Substitutions in a minibinder against a helix-turn-helix regulator

The target is a bacterial helix-turn-helix transcriptional regulator. Its site is mostly helical, with many nonpolar side chains and a few charged ones.

Target sequence: MAKIKASSHEKNFDESEHNAQGRDMANCPVTTAINVIGGKWKVIILYQLRGQTLRFGELKRVIPKITQKMLTQQLRELEKDKLVKRVVYAEVPPKVEYTSTELAEKLNPALDLLCAWGSEYEKAHQSE

Starting binder, 63 residues: SEMIKKMERLAKESVDNGIELARKGELDLAQLILIVLEMIDRSGRVEVPKKKLKELRELLAAA

This is the structural model for those sequences.
Amino acid sequence: MAKIKASSHEKNFDESEHNAQGRDMANCPVTTAINVIGGKWKVIILYQLRGQTLRFGELKRVIPKITQKMLTQQLRELEKDKLVKRVVYAEVPPKVEYTSTELAEKLNPALDLLCAWGSEYEKAHQSE
Amino acid sequence: SEMIKKMERLAKESVDNGIELARKGELDLAQLILIVLEMIDRSGRVEVPKKKLKELRELLAAA
């Protein structure tokens, strides 16, 4: 399936900054915060693991737009950064689950703050 | 508003967590929190604890 034009523009963001869509993204604080985390997928994954433990397939289902390859990559990076814990249960067949770590829970108030700010930003810009 | 009060509570909690993370050497995560707080502070709509925000900034600059 062809990716939406935004992913193509993300690769060429500096050239597309004069594009109307690229220019608006450069001024959006949510985009800045997402770039610092290293992409929207890490934030979404951490949000989904908040207060719950999920298997790979369950994560894929609640984040339907993420590809399997991308989810695998993002989970590996989050595990390396100690934000996600991968637990393997010796069952037949083996059960593998993911959960957020205590370290990741320290980010939750900031993630909630970002979400609240995004809601207020949208309200301020919808009254047109 | 109630949303602004919620954001102020979250900002207080976030800055405390950021300082704790910075002191533990979790500098990338502390820096992420600082960036979020600076963004919120620049909006002018939410009270962010200024002394603690300055402390977090200084901890990360010294690292």
């Amino acid at each position: 399936m062809a990716k939406i034009k935004a992913s193509s523009h993300e690769k060429n963001f500096d050239e597309s900054e004069h594009n109307a869509q690229g220019r608006d993204m450069a001024n959006c604080p949510v985009t800045t915060a997402i770039n610092v985390i290293g992409g929207k997928w890490k934030v979404i994954i951490l949000y989904q693991l908040r207060g719950q433990t999920l298997r790979f397939g369950e994560l894929k289902r609640v984040i339907p737009k993420i590809t399997q390859k991308m989810l695998t990559q993002q989970l590996r990076e989050l595990e390396k950064d100690k934000l996600v814990k991968r637990v393997v249960y010796a069952e037949v067949p083996p059960k593998v689950e993911y959960t957020s770590t205590e370290l990741a829970e320290k980010l939750n108030p900031a993630l909630d703050l970002l979400c609240a700010w995004g809601s207020e930003y949208e309200k301020a810009h919808q009254s047109e | 508003s109630e949303m602004i009060k919620k954001m102020e509570r979250l900002a207080k909690e976030s800055v405390d967590n950021g300082i704790e993370l910075a002191r533990k050497g979790e500098l990338d995560l502390a820096q992420l929190i600082l960036i979020v707080l600076e963004m919120i502070d620049r909006s002018g709509r939410v009270e962010v604890p200024k002394k603690k925000l300055k402390e977090l900034r200084e901890l990360l600059a010294a690292a």

All structures and changes in binding described here are predicted, not measured. Every substitution is in the binder, and each design is compared with the baseline, the best design so far.

What follows from glutamine in place of Glu20 and valine in place of both Leu32 and Arg45? The design ranks better and becomes the baseline. On helix 2, Val32 keeps leucine's nonpolar partners and adds target Ala33. Gln20 hydrogen-bonds to target Lys106 instead of forming a salt bridge, and Val45, in a loop, gives up the bridge to target Glu120. Improved packing may offset those losses, but no substitution can be credited alone.

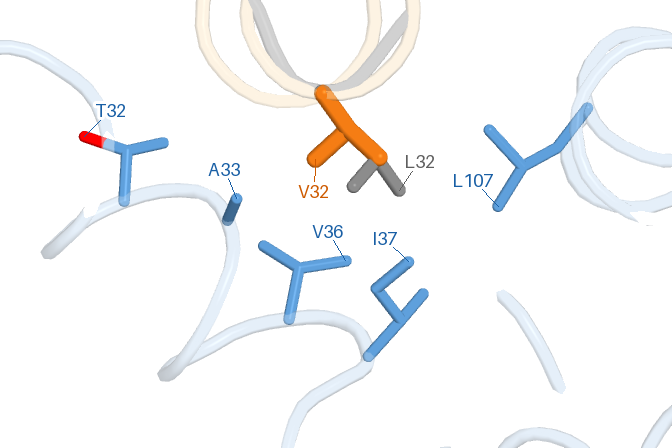
Valine in place of Leu32 near target Ala33, Ile37 and Leu107, with the old side chain gray, the new orange and target residues blue. Only one of the repeated predictions is pictured each time, with dashes for its possible hydrogen bonds; the text follows the consensus of the predictions, so the two can differ.

How does the binder fare with phenylalanine in place of Asp28, methionine in place of Ile35 and tryptophan in place of Val36? It ranks far worse and cannot be placed reliably. The original helix 2 residues meet small target side chains: Thr32, Pro29, Ala33 and Ala110. Larger replacements may crowd this close fit.

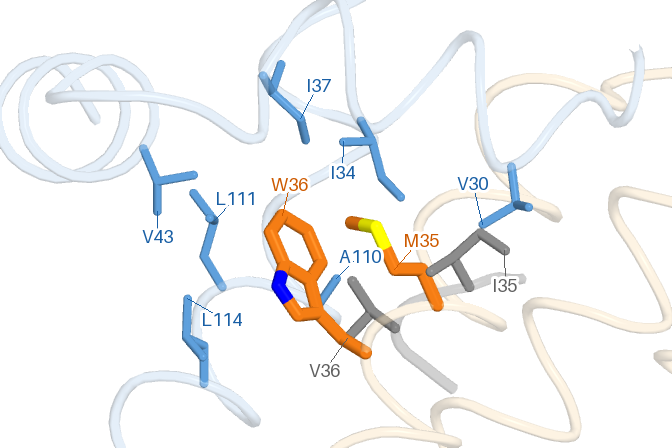
Methionine in place of Ile35 and tryptophan in place of Val36, with target Val30, Ala110 and Leu114.

What about glutamate in place of Gln20, phenylalanine in place of Val32 and valine in place of Ile40? The combination is predicted to be advantageous and is carried forward. Glu20 restores the salt bridge to target Lys106. Phe32 keeps target Ala33 and Ile37 and trades target Val36 and Leu107 for Leu111, while Val40 still touches target Leu113. The ring plausibly suits this nonpolar patch, though its contribution is not isolated.

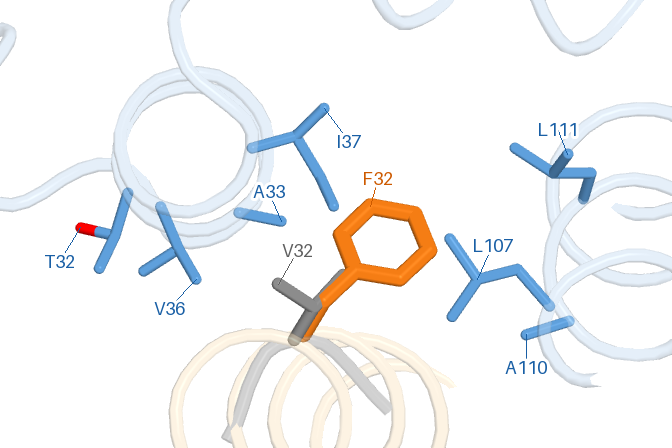
Phenylalanine in place of Val32, with target Ala33, Ile37 and Leu111.

What does aspartate in place of Leu21 do? It is strongly disfavored by the calculation, leaving the binding arrangement uncertain. Leu21, on helix 1, rests against target Lys106. An acid might seem a natural partner, but lysine also has a long hydrocarbon stem, which leucine probably suits better.

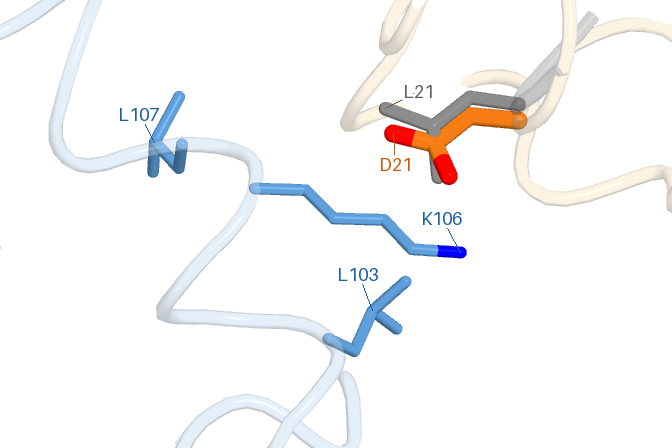
Aspartate in place of Leu21, with target Leu103, Lys106 and Leu107.

How do asparagine in place of Leu29, alanine in place of Ile33 and isoleucine in place of Val40 perform? Together they rank far worse, with no dependable model of the complex. Leu29 and Ile33 both cover target Leu107, and Leu29 also reaches target Leu83 and Leu103. Since earlier baselines contain Ile40, stripping this leucine patch of nonpolar partners is the likelier cause.

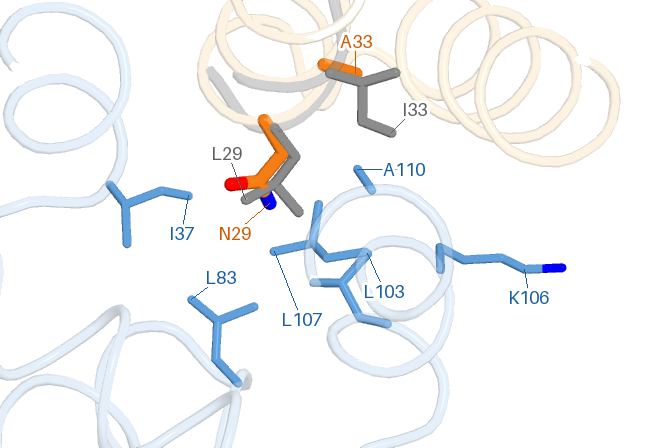
Asparagine in place of Leu29 and alanine in place of Ile33, with target Leu83, Leu103 and Leu107.

What happens with methionine in place of Glu13, lysine in place of Phe32 and tyrosine in place of Met39? The design underperforms badly in silico, and its placement is unresolved. In the baseline, Glu13 touches target Pro109, Phe32 sits among nonpolar residues, and Met39 meets target Val30 and Trp117. Burying lysine's charge or accommodating tyrosine's rigid ring could each be costly.

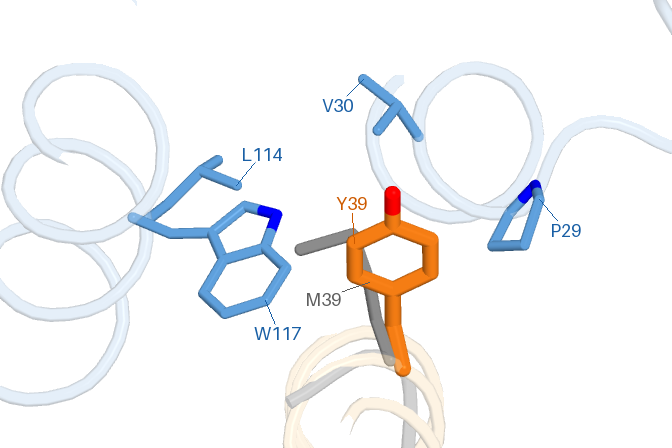
Tyrosine in place of Met39, with target Val30, Leu114 and Trp117.

What is the effect of lysine in place of Leu37? It is predicted to be severely damaging, and no trustworthy complex emerges. Leu37 only grazes target Leu113, so direct contacts do not explain the result. A charge here may disturb packing between the binder's own helices.

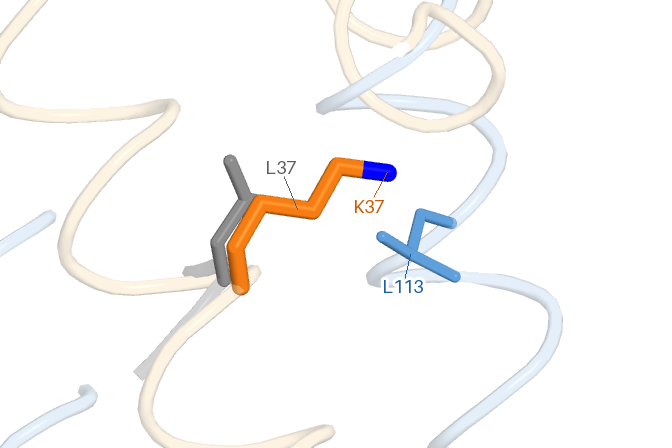
Lysine in place of Leu37, with target Leu113.

Where do proline in place of Val36, alanine in place of Met39 and glutamate in place of Asp41 leave the design? It ranks far worse. Pro36 meets target Leu114 rather than Leu113, and Ala39 loses target Val30 and scarcely reaches target Trp117. Neither acid at position 41 makes a lasting target contact. Proline, lacking a backbone amide hydrogen, may destabilize helix 2, while alanine may leave a gap.

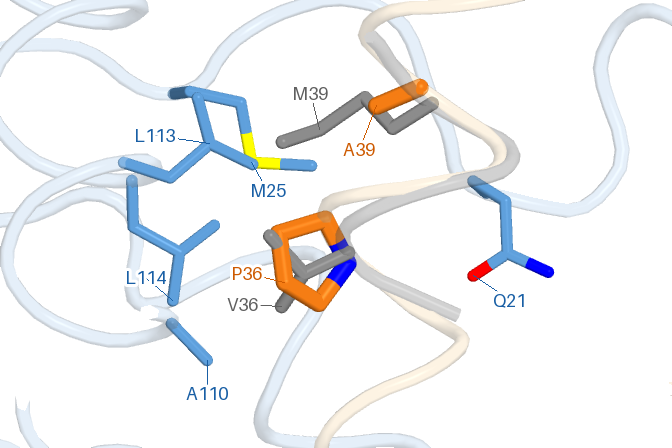
Proline in place of Val36 and alanine in place of Met39, with target Ala110, Leu113 and Leu114.

How does histidine in place of Glu26 compare? It outperforms the baseline in silico and is kept. This loop position lies against target Leu103 before and after, so the contacts leave the gain unexplained. A mostly neutral ring may sit more comfortably beside leucine than a carboxylate does.

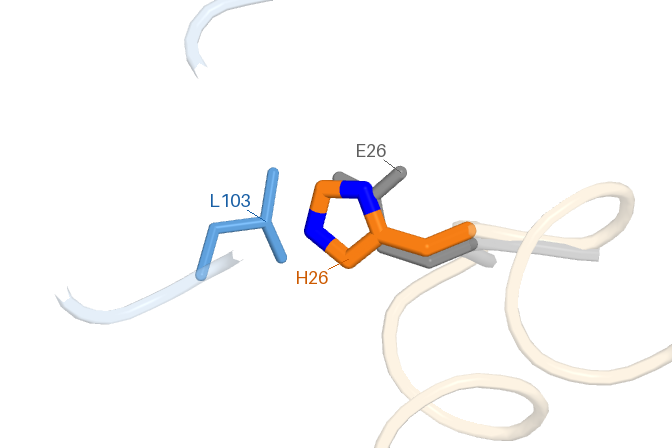
Histidine in place of Glu26, with target Leu103.

What does alanine in place of Met39 do by itself? The calculation strongly disfavors it. Methionine spans target Pro29, Val30 and Trp117, whereas alanine merely brushes the tryptophan. Contacts also shift along helix 2, with binder Leu29 losing target Leu103 and binder Phe32 losing target Ala33. The long side chain appears both to fill space and to position the helix.

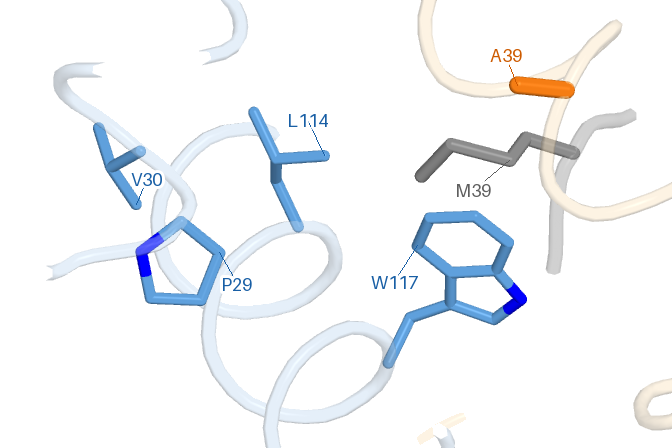
Alanine in place of Met39, with target Pro29, Val30 and Trp117.

What comes of serine in place of Asn17, tyrosine in place of Leu29 and proline in place of Ile35? The design ranks far worse, with no clear docking geometry. Serine may be too short for Asn17's hydrogen bond to the backbone of target Lys106. Tyrosine could crowd the target's leucine patch, and proline could distort the helix where Ile35 meets target Pro29, Thr32 and Ala33.

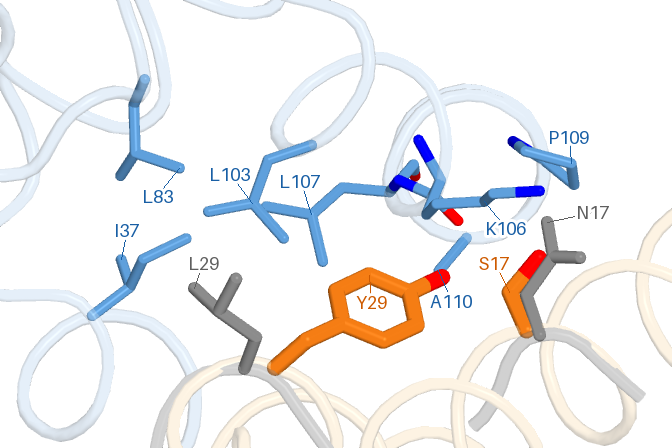
Tyrosine in place of Leu29 and serine in place of Asn17, with target Leu83, Leu103 and Lys106.

What about tryptophan in place of Met7, methionine in place of Ser14 and aspartate in place of Glu20? These helix 1 substitutions are predicted to be highly damaging together, and their contacts cannot be assigned. Met7 fits against target Leu113, Ala116, Trp117 and Glu120, and Ser14 hydrogen-bonds to the backbone of target Ala110. Added bulk may disrupt both fits, while the shorter acid may strain the bridge to target Lys106.

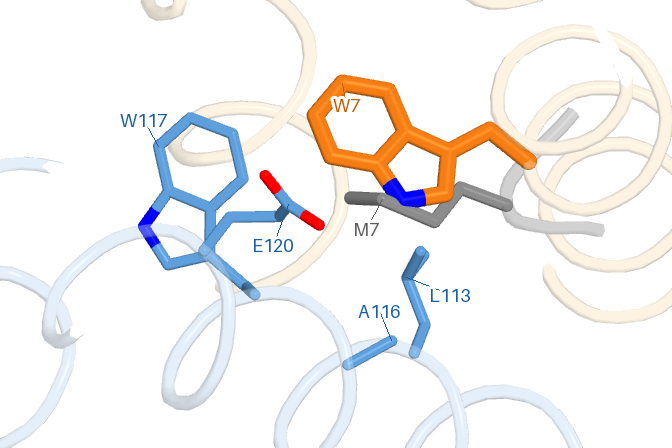
Tryptophan in place of Met7, with target Leu113, Ala116, Trp117 and Glu120.

How do phenylalanine in place of Ala11, valine in place of Ser14 and tryptophan in place of Leu21 fare? They rank far worse, leaving the binder's position in doubt. Valine lacks serine's hydrogen-bonding hydroxyl. The rings may also be too large where Ala11 skims target Leu113 and Leu21 meets target Lys106.

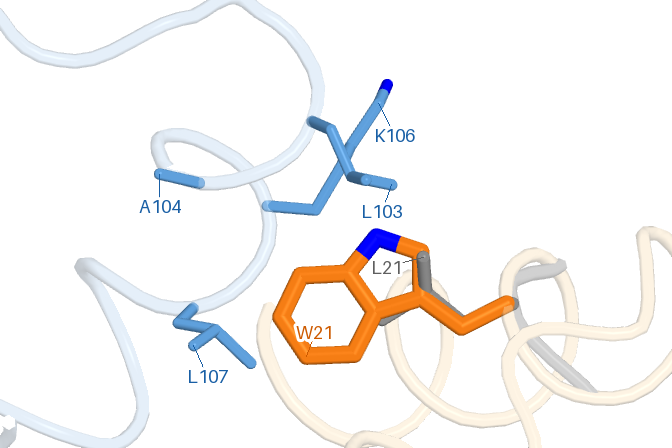
Tryptophan in place of Leu21, with target Leu103, Lys106 and Leu107.

What results from alanine in place of Leu29, methionine in place of Val36 and isoleucine in place of Met39? The design ranks worse. Ala29 retains only Leu103 of the target's leucine patch. Met36 exchanges target Leu113 for Ala110, Leu111 and Leu114, while Ile39 gains target Ile34 but loses target Pro29 and Trp117. Binder Asp28 also approaches the like-charged target Asp81. The new packing apparently fails to repay these costs.

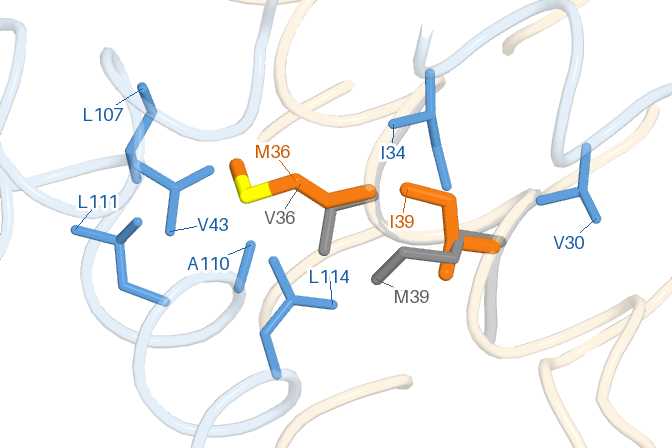
Isoleucine in place of Met39 and methionine in place of Val36, with target Val30, Ile34 and Leu111.

What happens with methionine in place of Ser14, asparagine in place of Ile35 and alanine in place of Met39? The set is heavily disfavored by the calculation and yields no credible arrangement. Ala39 already ranks poorly alone. Losing serine's hydrogen bond and isoleucine's nonpolar surface may add to that, but their shares are unknown.

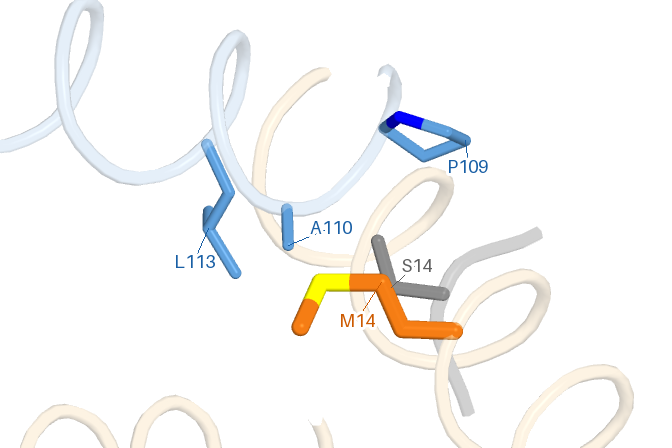
Methionine in place of Ser14, with target Pro109, Ala110 and Leu113.

How does glutamate in place of Phe32 perform? It underperforms by a wide margin in silico. The ring's contacts with target Ala33, Ile37 and Leu111 give way to contact with target Val43, and binder Asp28 again nears target Asp81. This nonpolar patch probably offers a carboxylate nothing to replace the water it must shed.

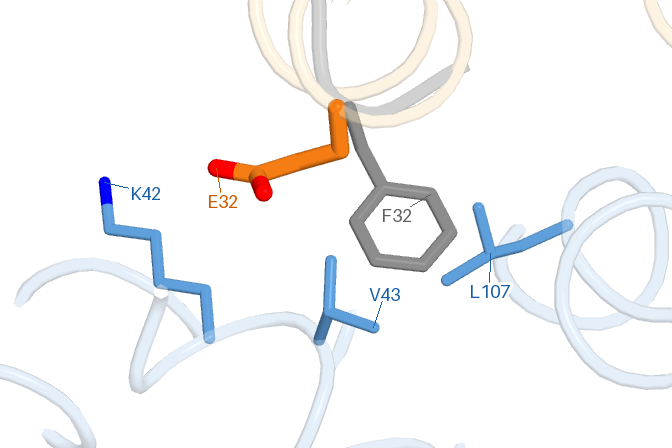
Glutamate in place of Phe32, with target Lys42, Val43 and Leu107.

What does lysine in place of Leu21 do? It ranks far worse, with no reliably modelled interface. Repulsion from target Lys106 is possible, but aspartate also fares poorly here, so loss of leucine's nonpolar packing better explains both results.

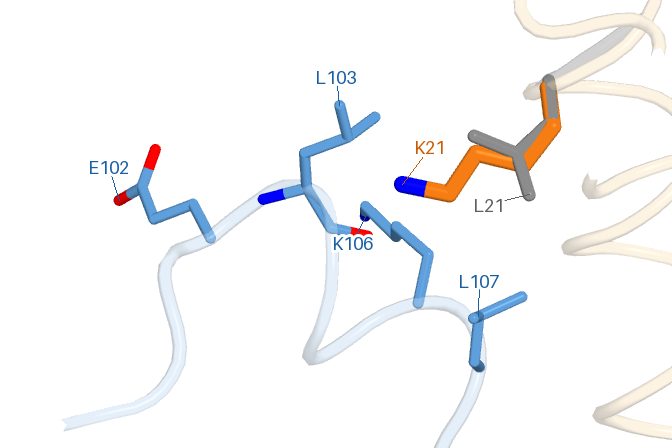
Lysine in place of Leu21, with target Glu102, Leu103 and Lys106.

The best design overall carries His26, Phe32, Val40 and Val45. It ranks far better than the start, and its interface is predicted with confidence.

Its sequence: SEMIKKMERLAKESVDNGIELARKGHLDLAQFILIVLEMVDRSGVVEVPKKKLKELRELLAAA

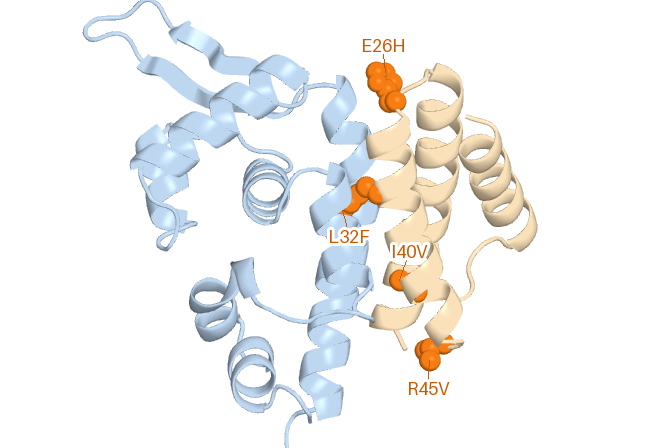
The whole final complex, with the target pale blue, the binder pale orange and side chains that differ from the start as orange spheres.

The predictions favor two helices presenting a closely fitted, largely nonpolar face. Single substitutions give the clearest support for hydrophobic side chains at four binder positions: Leu21 against target Lys106, Phe32 among target Ala33, Ile37 and Leu111, the long Met39 across target Pro29, Val30 and Trp117, and Leu37, perhaps for the binder's own fold. They also favor histidine over glutamate at binder position 26.

Combined substitutions suggest, less directly, keeping binder Met7, Leu29, Ile33, Ile35 and Val36 nonpolar and near their present size. They likewise suggest preserving the hydrogen bonds from binder Ser14 and Asn17 to the target backbone, and the salt bridge from binder Glu20. The predictions disfavor charges at binder positions 21, 32 and 37 and a very short side chain at 39, and probably also prolines in helix 2 and large rings where the fit is already close.